A nanobody against a DUF1858 domain-containing protein

The starting design was a nanobody (VHH) that lay against a mostly helical, lysine-rich surface of a DUF1858 domain-containing protein, using all three CDR loops and part of its framework.

Target sequence: MIKITSETKLSDILKEYPWLKDELVKISPKFKMLKTPIAKVMMRKVDISKMSKISEIDVNTIITKLNELIESHNNEN

Starting nanobody: QVQLVESGGGLVQAGGSLRLSCAASGSISPDDVMGWYRQAPGKQRELVAAILSVDFIIYADSVKGRFTLSRDNAKNTVYLQMNSLKPEDTAVYYCNVVLRDLYWGQGTQVTVSS

Predicted complex (target, then binder):
Amino acid sequence: MIKITSETKLSDILKEYPWLKDELVKISPKFKMLKTPIAKVMMRKVDISKMSKISEIDVNTIITKLNELIESHNNEN
Amino acid sequence: QVQLVESGGGLVQAGGSLRLSCAASGSISPDDVMGWYRQAPGKQRELVAAILSVDFIIYADSVKGRFTLSRDNAKNTVYLQMNSLKPEDTAVYYCNVVLRDLYWGQGTQVTVSS
């Protein structure tokens, strides 16, 4: 697992865990925007701190939920 | 349950300006993600500009510095001010809001003549 901090870029997370793109809506329904063409721009410009700003969910909660999704996925595979 | 109405498109000469409006009806909050996308004939729909949170606006590189996105929360309306228009800006412009589902407007045509 990569180490996820507030400065970790969305592109780095999705490069390692491409399946997470479809699971981010479990953290916030606002991440459904990744189903639009905005996704390409977000990959270049957004880190966890900005995801926190978009979702209004604190950084630590986002990191915890991401790690839980990753662990759950690894256990199913 | 949410309806989006775009207006402000039309024909303009290169170098000119247009202001697009997208009025939303229904249950919309200032924190909802709204934005503008465009699609030219034969091309895929692309991002133009979006408000991701109250203080976080993102632009496509091709329009940065020329287009300005703003929001009037009292009217549930976003505006796209388009300056220094180029023929390559010619497209149908679509408004979008992200709730539990994605909602799209019907689009407004922008044509920039040389």
């Amino acid at each position: 697992m990569i180490k996820i901090t507030s400065e970790t870029k969305l592109s780095d997370i999705l490069k390692e865990y491409p399946w997470l793109k479809d699971e981010l809506v479990k953290i916030s329904p606002k991440f459904k925007m990744l189903k639009t063409p905005i996704a390409k721009v977000m990959m270049r410009k957004v880190d966890i701190s900005k995801m926190s700003k978009i979702s209004e969910i604190d950084v630590n909660t986002i990191i915890t939920k991401l790690n839980e999704l990753i662990e759950s996925h690894n256990n199913e595979n | 349950q949410v309806q989006l109405v775009e207006s402000g498109g039309g024909l303009v000469q290169a170098g000119g300006s247009l202001r697009l409006s997208c009025a939303a009806s229904g249950s919309i909050s200032p924190d909802d993600v709204m934005g503008w996308y465009r699609q030219a004939p034969g091309k895929q729909r692309e991002l133009v500009a979006a408000i991701l949170s109250v203080d976080f606006i993102i632009y496509a590189d091709s329009v940065k510095g020329r287009f300005t996105l703003s929001r009037d929360n009292a009217k549930n309306t976003v505006y796209l001010q388009m300056n220094s228009l180029k023929p390559e800006d010619t497209a149908v412009y679509y408004c979008n809001v992200v709730l539990r589902d994605l909602y799209w407007g019907q689009g407004t045509q922008v044509t920039v003549s040389s």

Residues are numbered sequentially along each chain, not by an antibody scheme. The binder's framework residue Y37 hydrogen-bonded to target T36 and rested against P37 and I38. In CDR3, V98 lay among target K30, K32 and M33, while L52, F56 and I58 of CDR2 covered a patch including target I38, V41, V46 and I54. In CDR1, D31 sat beside target E56. All structures were computed, as was every gain, loss or tie in binding; nothing was measured. Each step began from the best design so far, called the template.

The first step, V33T/F56V/L102A, was predicted to bind worse. T33 only grazed target M33, V56 no longer reached target V46, and A102 gave up the leucine's contacts with target K32 and T36. Binder Y37 also lost its hydrogen bond to T36. Thinner hydrophobic packing probably contributed, although no single substitution could be blamed.

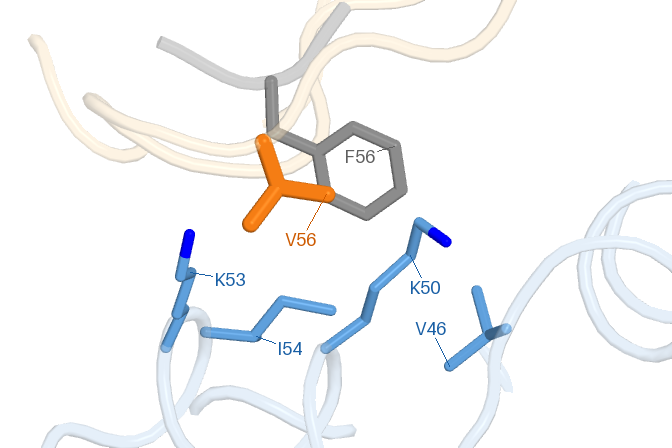
F56V beside target V46, K50, K53 and I54, with the old side chain gray, the new one orange and target residues blue. Dashes in these pictures mark polar contacts in a single prediction; the description keeps to bonds found in a majority of the models.

With D31K, predicted binding was stronger. The aspartate had held a negative charge close to target E56. Lysine formed a salt bridge there and kept the backbone hydrogen bond to target K30, while binder Y59 gained a backbone hydrogen bond to target K45. Turning repulsion into attraction was the likely benefit, and this design became the template.

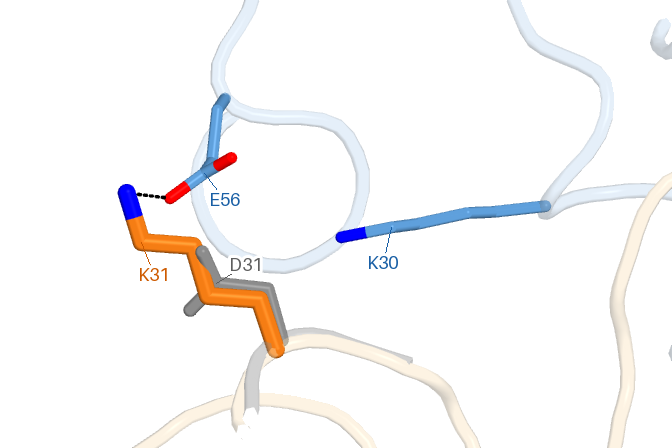
D31K with target K30 and E56.

The CDR3 pair V98F/R100D came out far behind in the prediction. D100 preserved the backbone hydrogen bond to target K32, but F98 lost the valine's contact with target K30. Binder V33 parted from target M33, and binder Y37 from target T36, suggesting that the disturbance spread to neighbors.

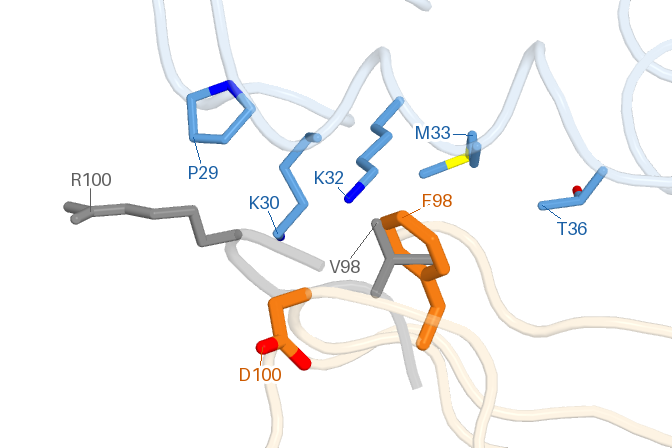
V98F/R100D near target P29, K30, K32, M33 and T36.

The next step, S53A/V54P/R100D, was predicted to bind better and was carried forward. A53 settled against target K53, which serine had only brushed in the template. Position 54 had no lasting target contact before or after, and D100 traded the backbone hydrogen bond for light contact with target P29 and K32. Proline may have stiffened CDR2, and aspartate may have suited the nearby lysines, but the contacts did not clearly explain the gain.

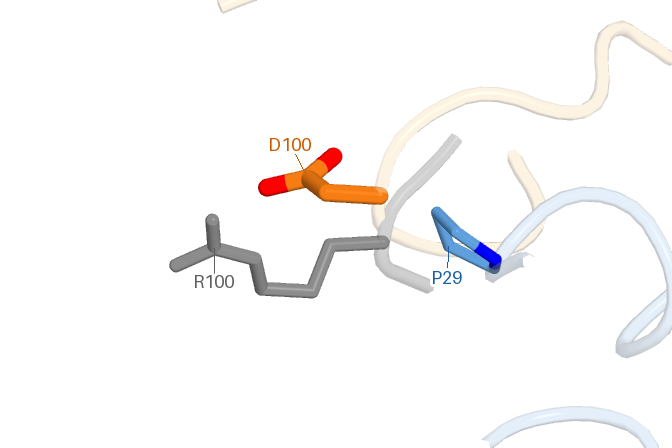
R100D beside target P29.

D32E/Y59R/D101E left predicted binding about the same. R59 made a backbone hydrogen bond to target K45, whereas E101 lost the aspartate's salt bridge to target K32. Binder position 32 remained at the fringe of target K30. Gain and loss may have cancelled, and the template was retained.

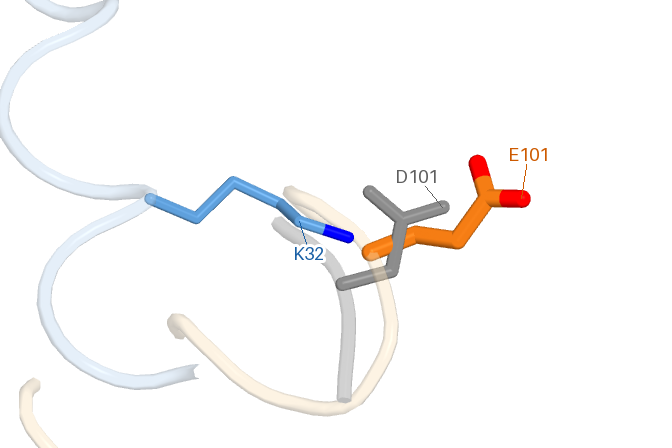
D101E next to target K32.

V98F, made alone, was predicted to bind far worse. Valine had touched target K30 and M33, and the aromatic ring reached K32 and T36 as well. However, binder Y37 lost its hydrogen bond to T36 and its packing against T36 and I38. The larger side chain apparently won its contacts at the tyrosine's expense.

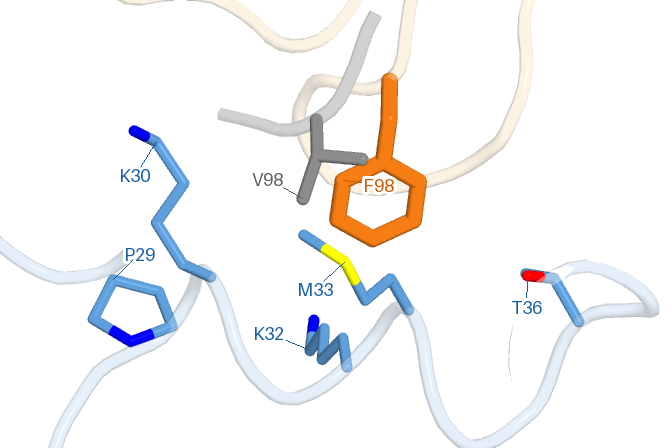
V98F among target P29, K30, K32, M33 and T36.

After F56Y/L99V/L102A, predicted binding was much weaker. Y56 kept the phenylalanine's contacts with target V46, K50 and I54, and V99 lost only a faint touch on target P29. A102 let go of target K32 and T36, and binder Y37 separated from T36 and I38. Both designs containing L102A had thus lost the Y37 hydrogen bond, which cast suspicion on the alanine without isolating it.

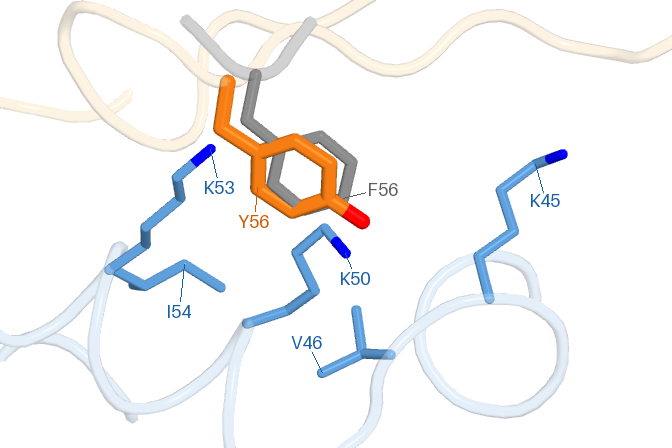
F56Y with target K45, V46, K50, K53 and I54.

The CDR1 pair K31R/D32A came out ahead in the prediction and became the template. Arginine kept the lysine's salt bridge to target E56 and backbone hydrogen bond to target K30. Alanine removed an aspartate that had only skimmed K30. These nearly unchanged contacts offered no clear reason for the improvement.

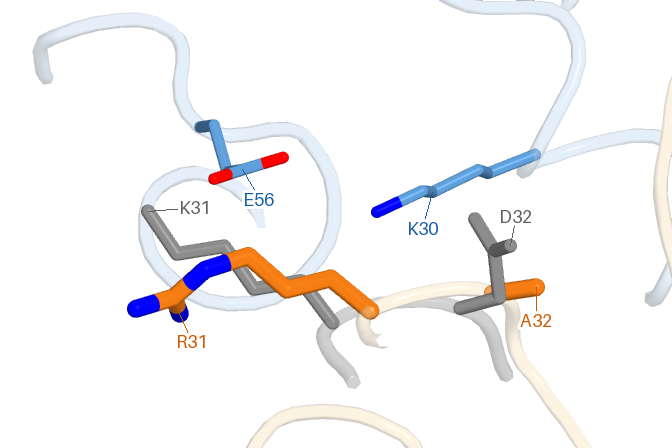
K31R/D32A near target K30 and E56.

R31K/V33P/V98F was predicted to bind much worse. K31 held the salt bridge to target E56 but lost the backbone hydrogen bond to target K30, and P33 kept target M33 while losing K30. F98 again extended to target T36 as binder Y37 came away. Since V98F had been so costly alone, it could have accounted for this result.

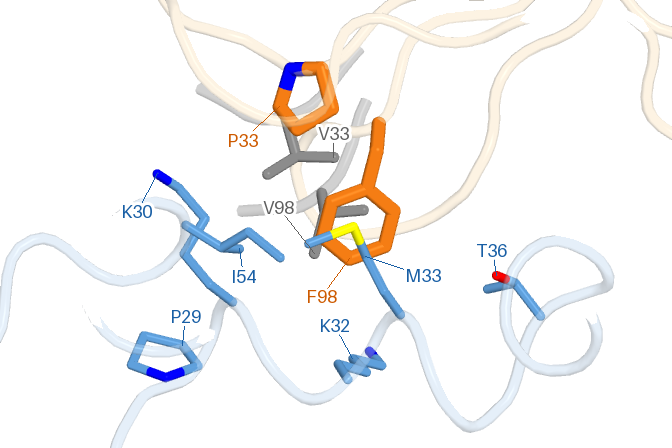
V33P/V98F with target K30, K32, M33, T36 and I54.

I28V/A32D/V98F fell far behind the template in the prediction. Binder positions 28 and 32 made no stable target contact in either form. F98 exchanged target K30 for K32, and binder Y37 lost its hold on target T36, again pointing to the phenylalanine.

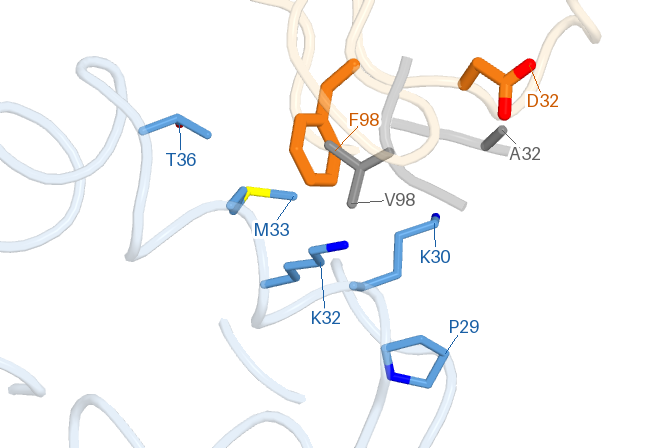
A32D/V98F near target P29, K30, K32, M33 and T36.

With R31K/I58V, predicted binding was essentially unchanged, and the template stayed. Lysine reproduced the arginine's contacts. The shorter V58 still touched target V41 but no longer reached I38 or K45, so this part of CDR2 seemed to tolerate a little trimming.

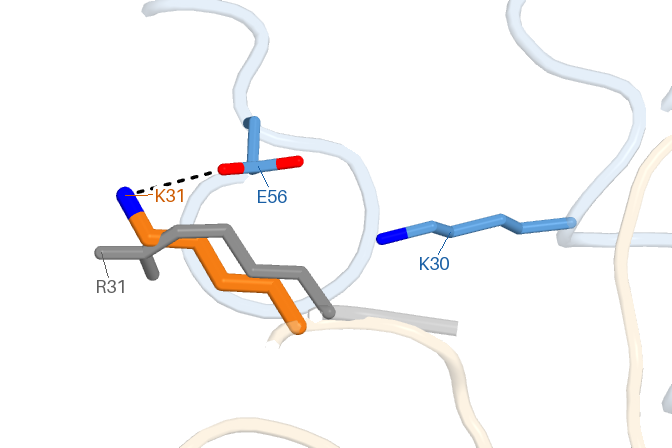
R31K beside target K30 and E56.

V98F alone, now on the template carrying R31 and A32, gave far weaker predicted binding. The ring lay against target K32 and M33, while binder V33 lost target K30 and M33 and binder Y37 lost its hydrogen bond to target T36. A salt bridge gained between binder D61 and target K45 evidently did not compensate.

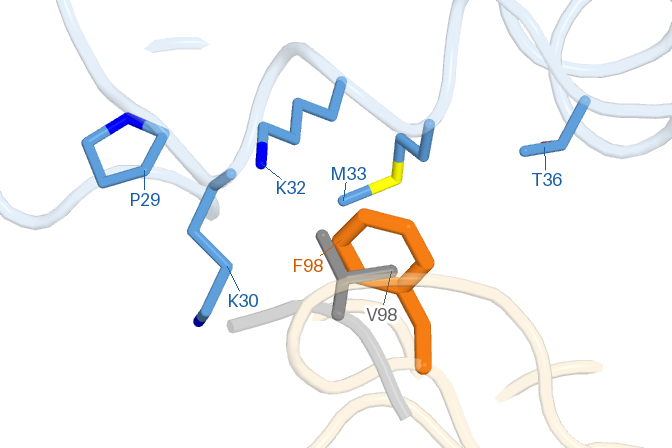
V98F with target P29, K30, K32, M33 and T36.

N96V, at the base of CDR3, was predicted to bind far worse. Asparagine had made only glancing contact with target T36, and valine made none that persisted. Elsewhere, binder V33 lost its packing against target K30, and binder D55 against target K53. The direct contacts hardly explained so large an effect; the asparagine may have helped to shape the loop.

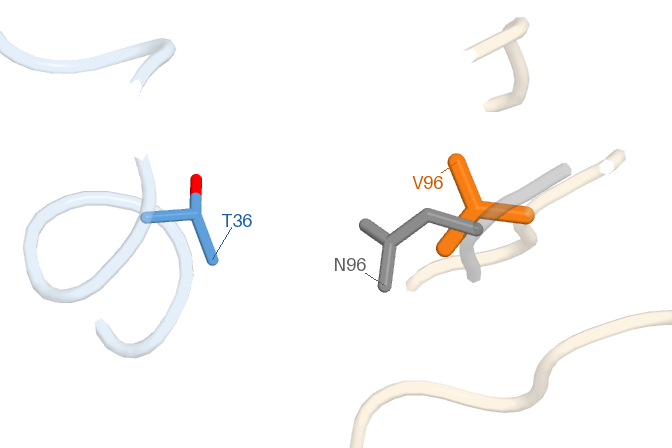
N96V next to target T36.

R31K/F56V/V98F came out far behind in the prediction. K31 retained only its salt bridge to target E56, and V56 touched target K50 and K53 but left the hydrophobic V46 and I54. F98 reached target T36, where binder Y37 lost its hydrogen bond and bonded instead to the backbone of target I38. That replacement did not appear to rescue the interface.

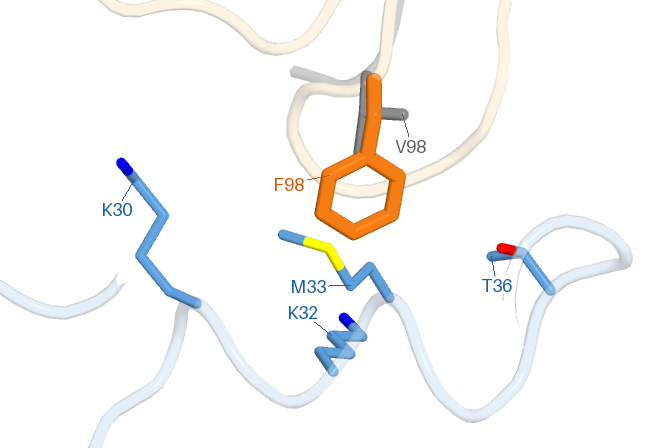
V98F near target K30, K32, M33 and T36, with the old binder laid onto the new pose.

For L52G, predicted binding was much weaker. Leucine had rested against target I54, but the glycine variant could not be placed reliably on the target, so its contacts were unknown. Removing the side chain may have left a hydrophobic gap, loosened CDR2, or both.

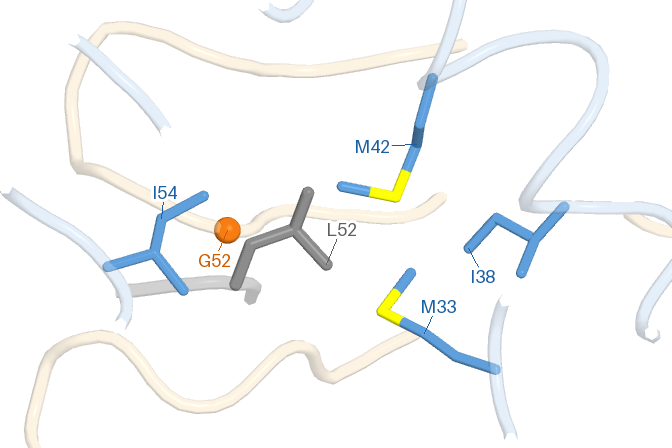
L52G with target M33, I38, M42 and I54.

R31K by itself came out level with the template in the prediction and was not adopted. Either residue formed the salt bridge to target E56 and the backbone hydrogen bond to target K30. Positive charge therefore seemed to matter more than which side chain supplied it, and the earlier gain from K31R/D32A may have owed more to D32A.

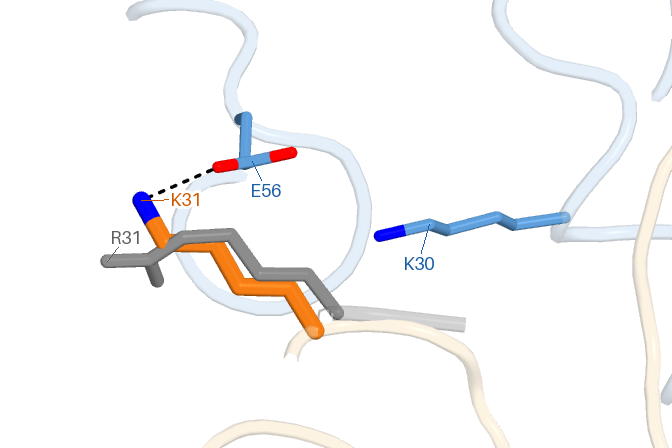
R31K near target K30 and E56.

F56I/V98W/D100E was predicted to bind far worse. The nanobody shifted on the target: I56 lost target V46 and I54, and E100 lost the backbone hydrogen bond that D100 made to target K32 in this template. W98 reached target T36 while binder Y37 left it. This resembled the effect of phenylalanine at 98, although the accompanying substitutions may have contributed.

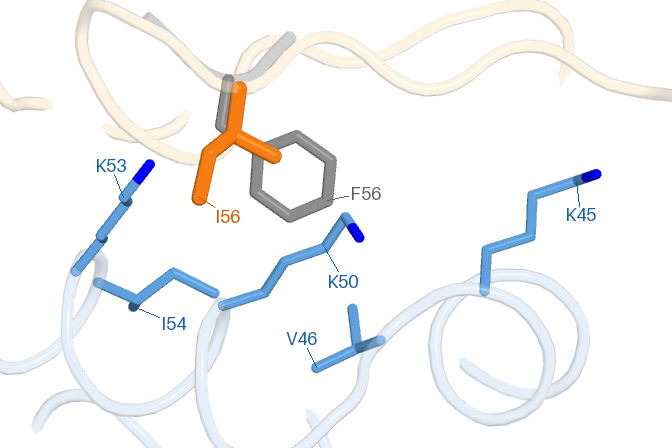
F56I among target K45, V46, K50, K53 and I54.

L102V made little difference to predicted binding, and the template was kept. Valine preserved the contacts with target K32 and T36 that alanine had lost, although binder D101 gave up its salt bridge to K32. A smaller branched side chain appeared sufficient here.

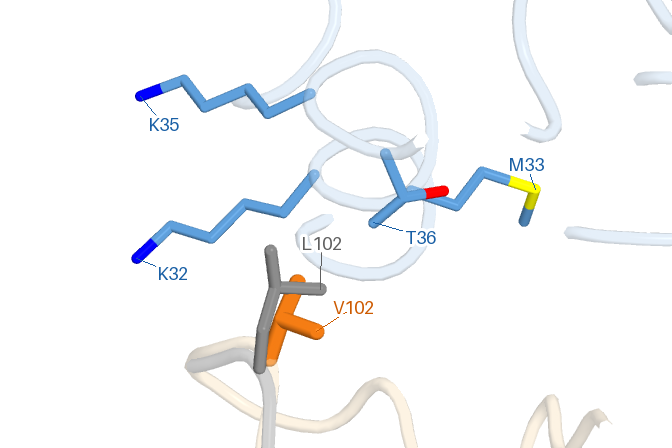
L102V beside target K32, M33, K35 and T36.

The best design overall was the template established by K31R/D32A. It differed from the start by D31R/D32A/S53A/V54P/R100D and was predicted to bind far better, with a confidently modelled interface.

Final nanobody: QVQLVESGGGLVQAGGSLRLSCAASGSISPRAVMGWYRQAPGKQRELVAAILAPDFIIYADSVKGRFTLSRDNAKNTVYLQMNSLKPEDTAVYYCNVVLDDLYWGQGTQVTVSS

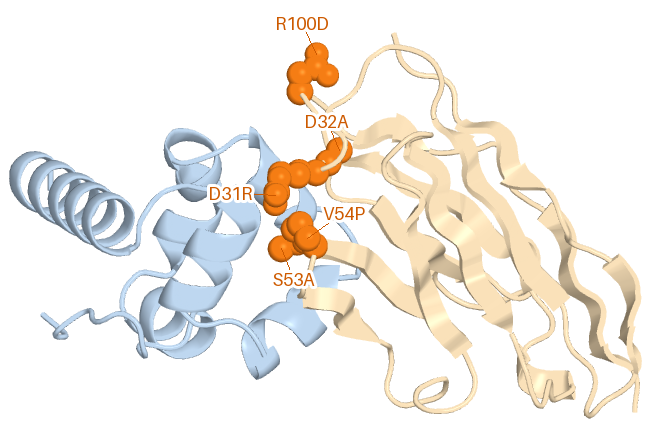
The whole final complex, with the target pale blue, the binder pale orange and side chains that differ from the start as orange spheres.

The predictions favored a binder whose charges complemented this target locally: lysine or arginine at 31 opposite target E56, and aspartates at 55, 61 and 101 opposite target K53, R44 and K32. Binder A32, A53, P54 and D100 belonged to favored combinations, but their separate contributions were not established.

For packing, the predictions favored binder Y37 hydrogen-bonded to target T36, with a compact valine at 98 and leucine or valine at 102. Binder L52 and F56 covered target I54, and isoleucine or valine served at 58. Framework L47 and W104 added contacts but, like Y37, were never varied. The clearest things to avoid were an acidic residue at 31, a large aromatic at 98, glycine at 52 and valine in place of N96. Alanine at 102 and replacements for F56 also fared poorly, though only in combinations. Throughout, every design that lost the hydrogen bond from binder Y37 to target T36 was predicted to bind worse, whatever it gained elsewhere.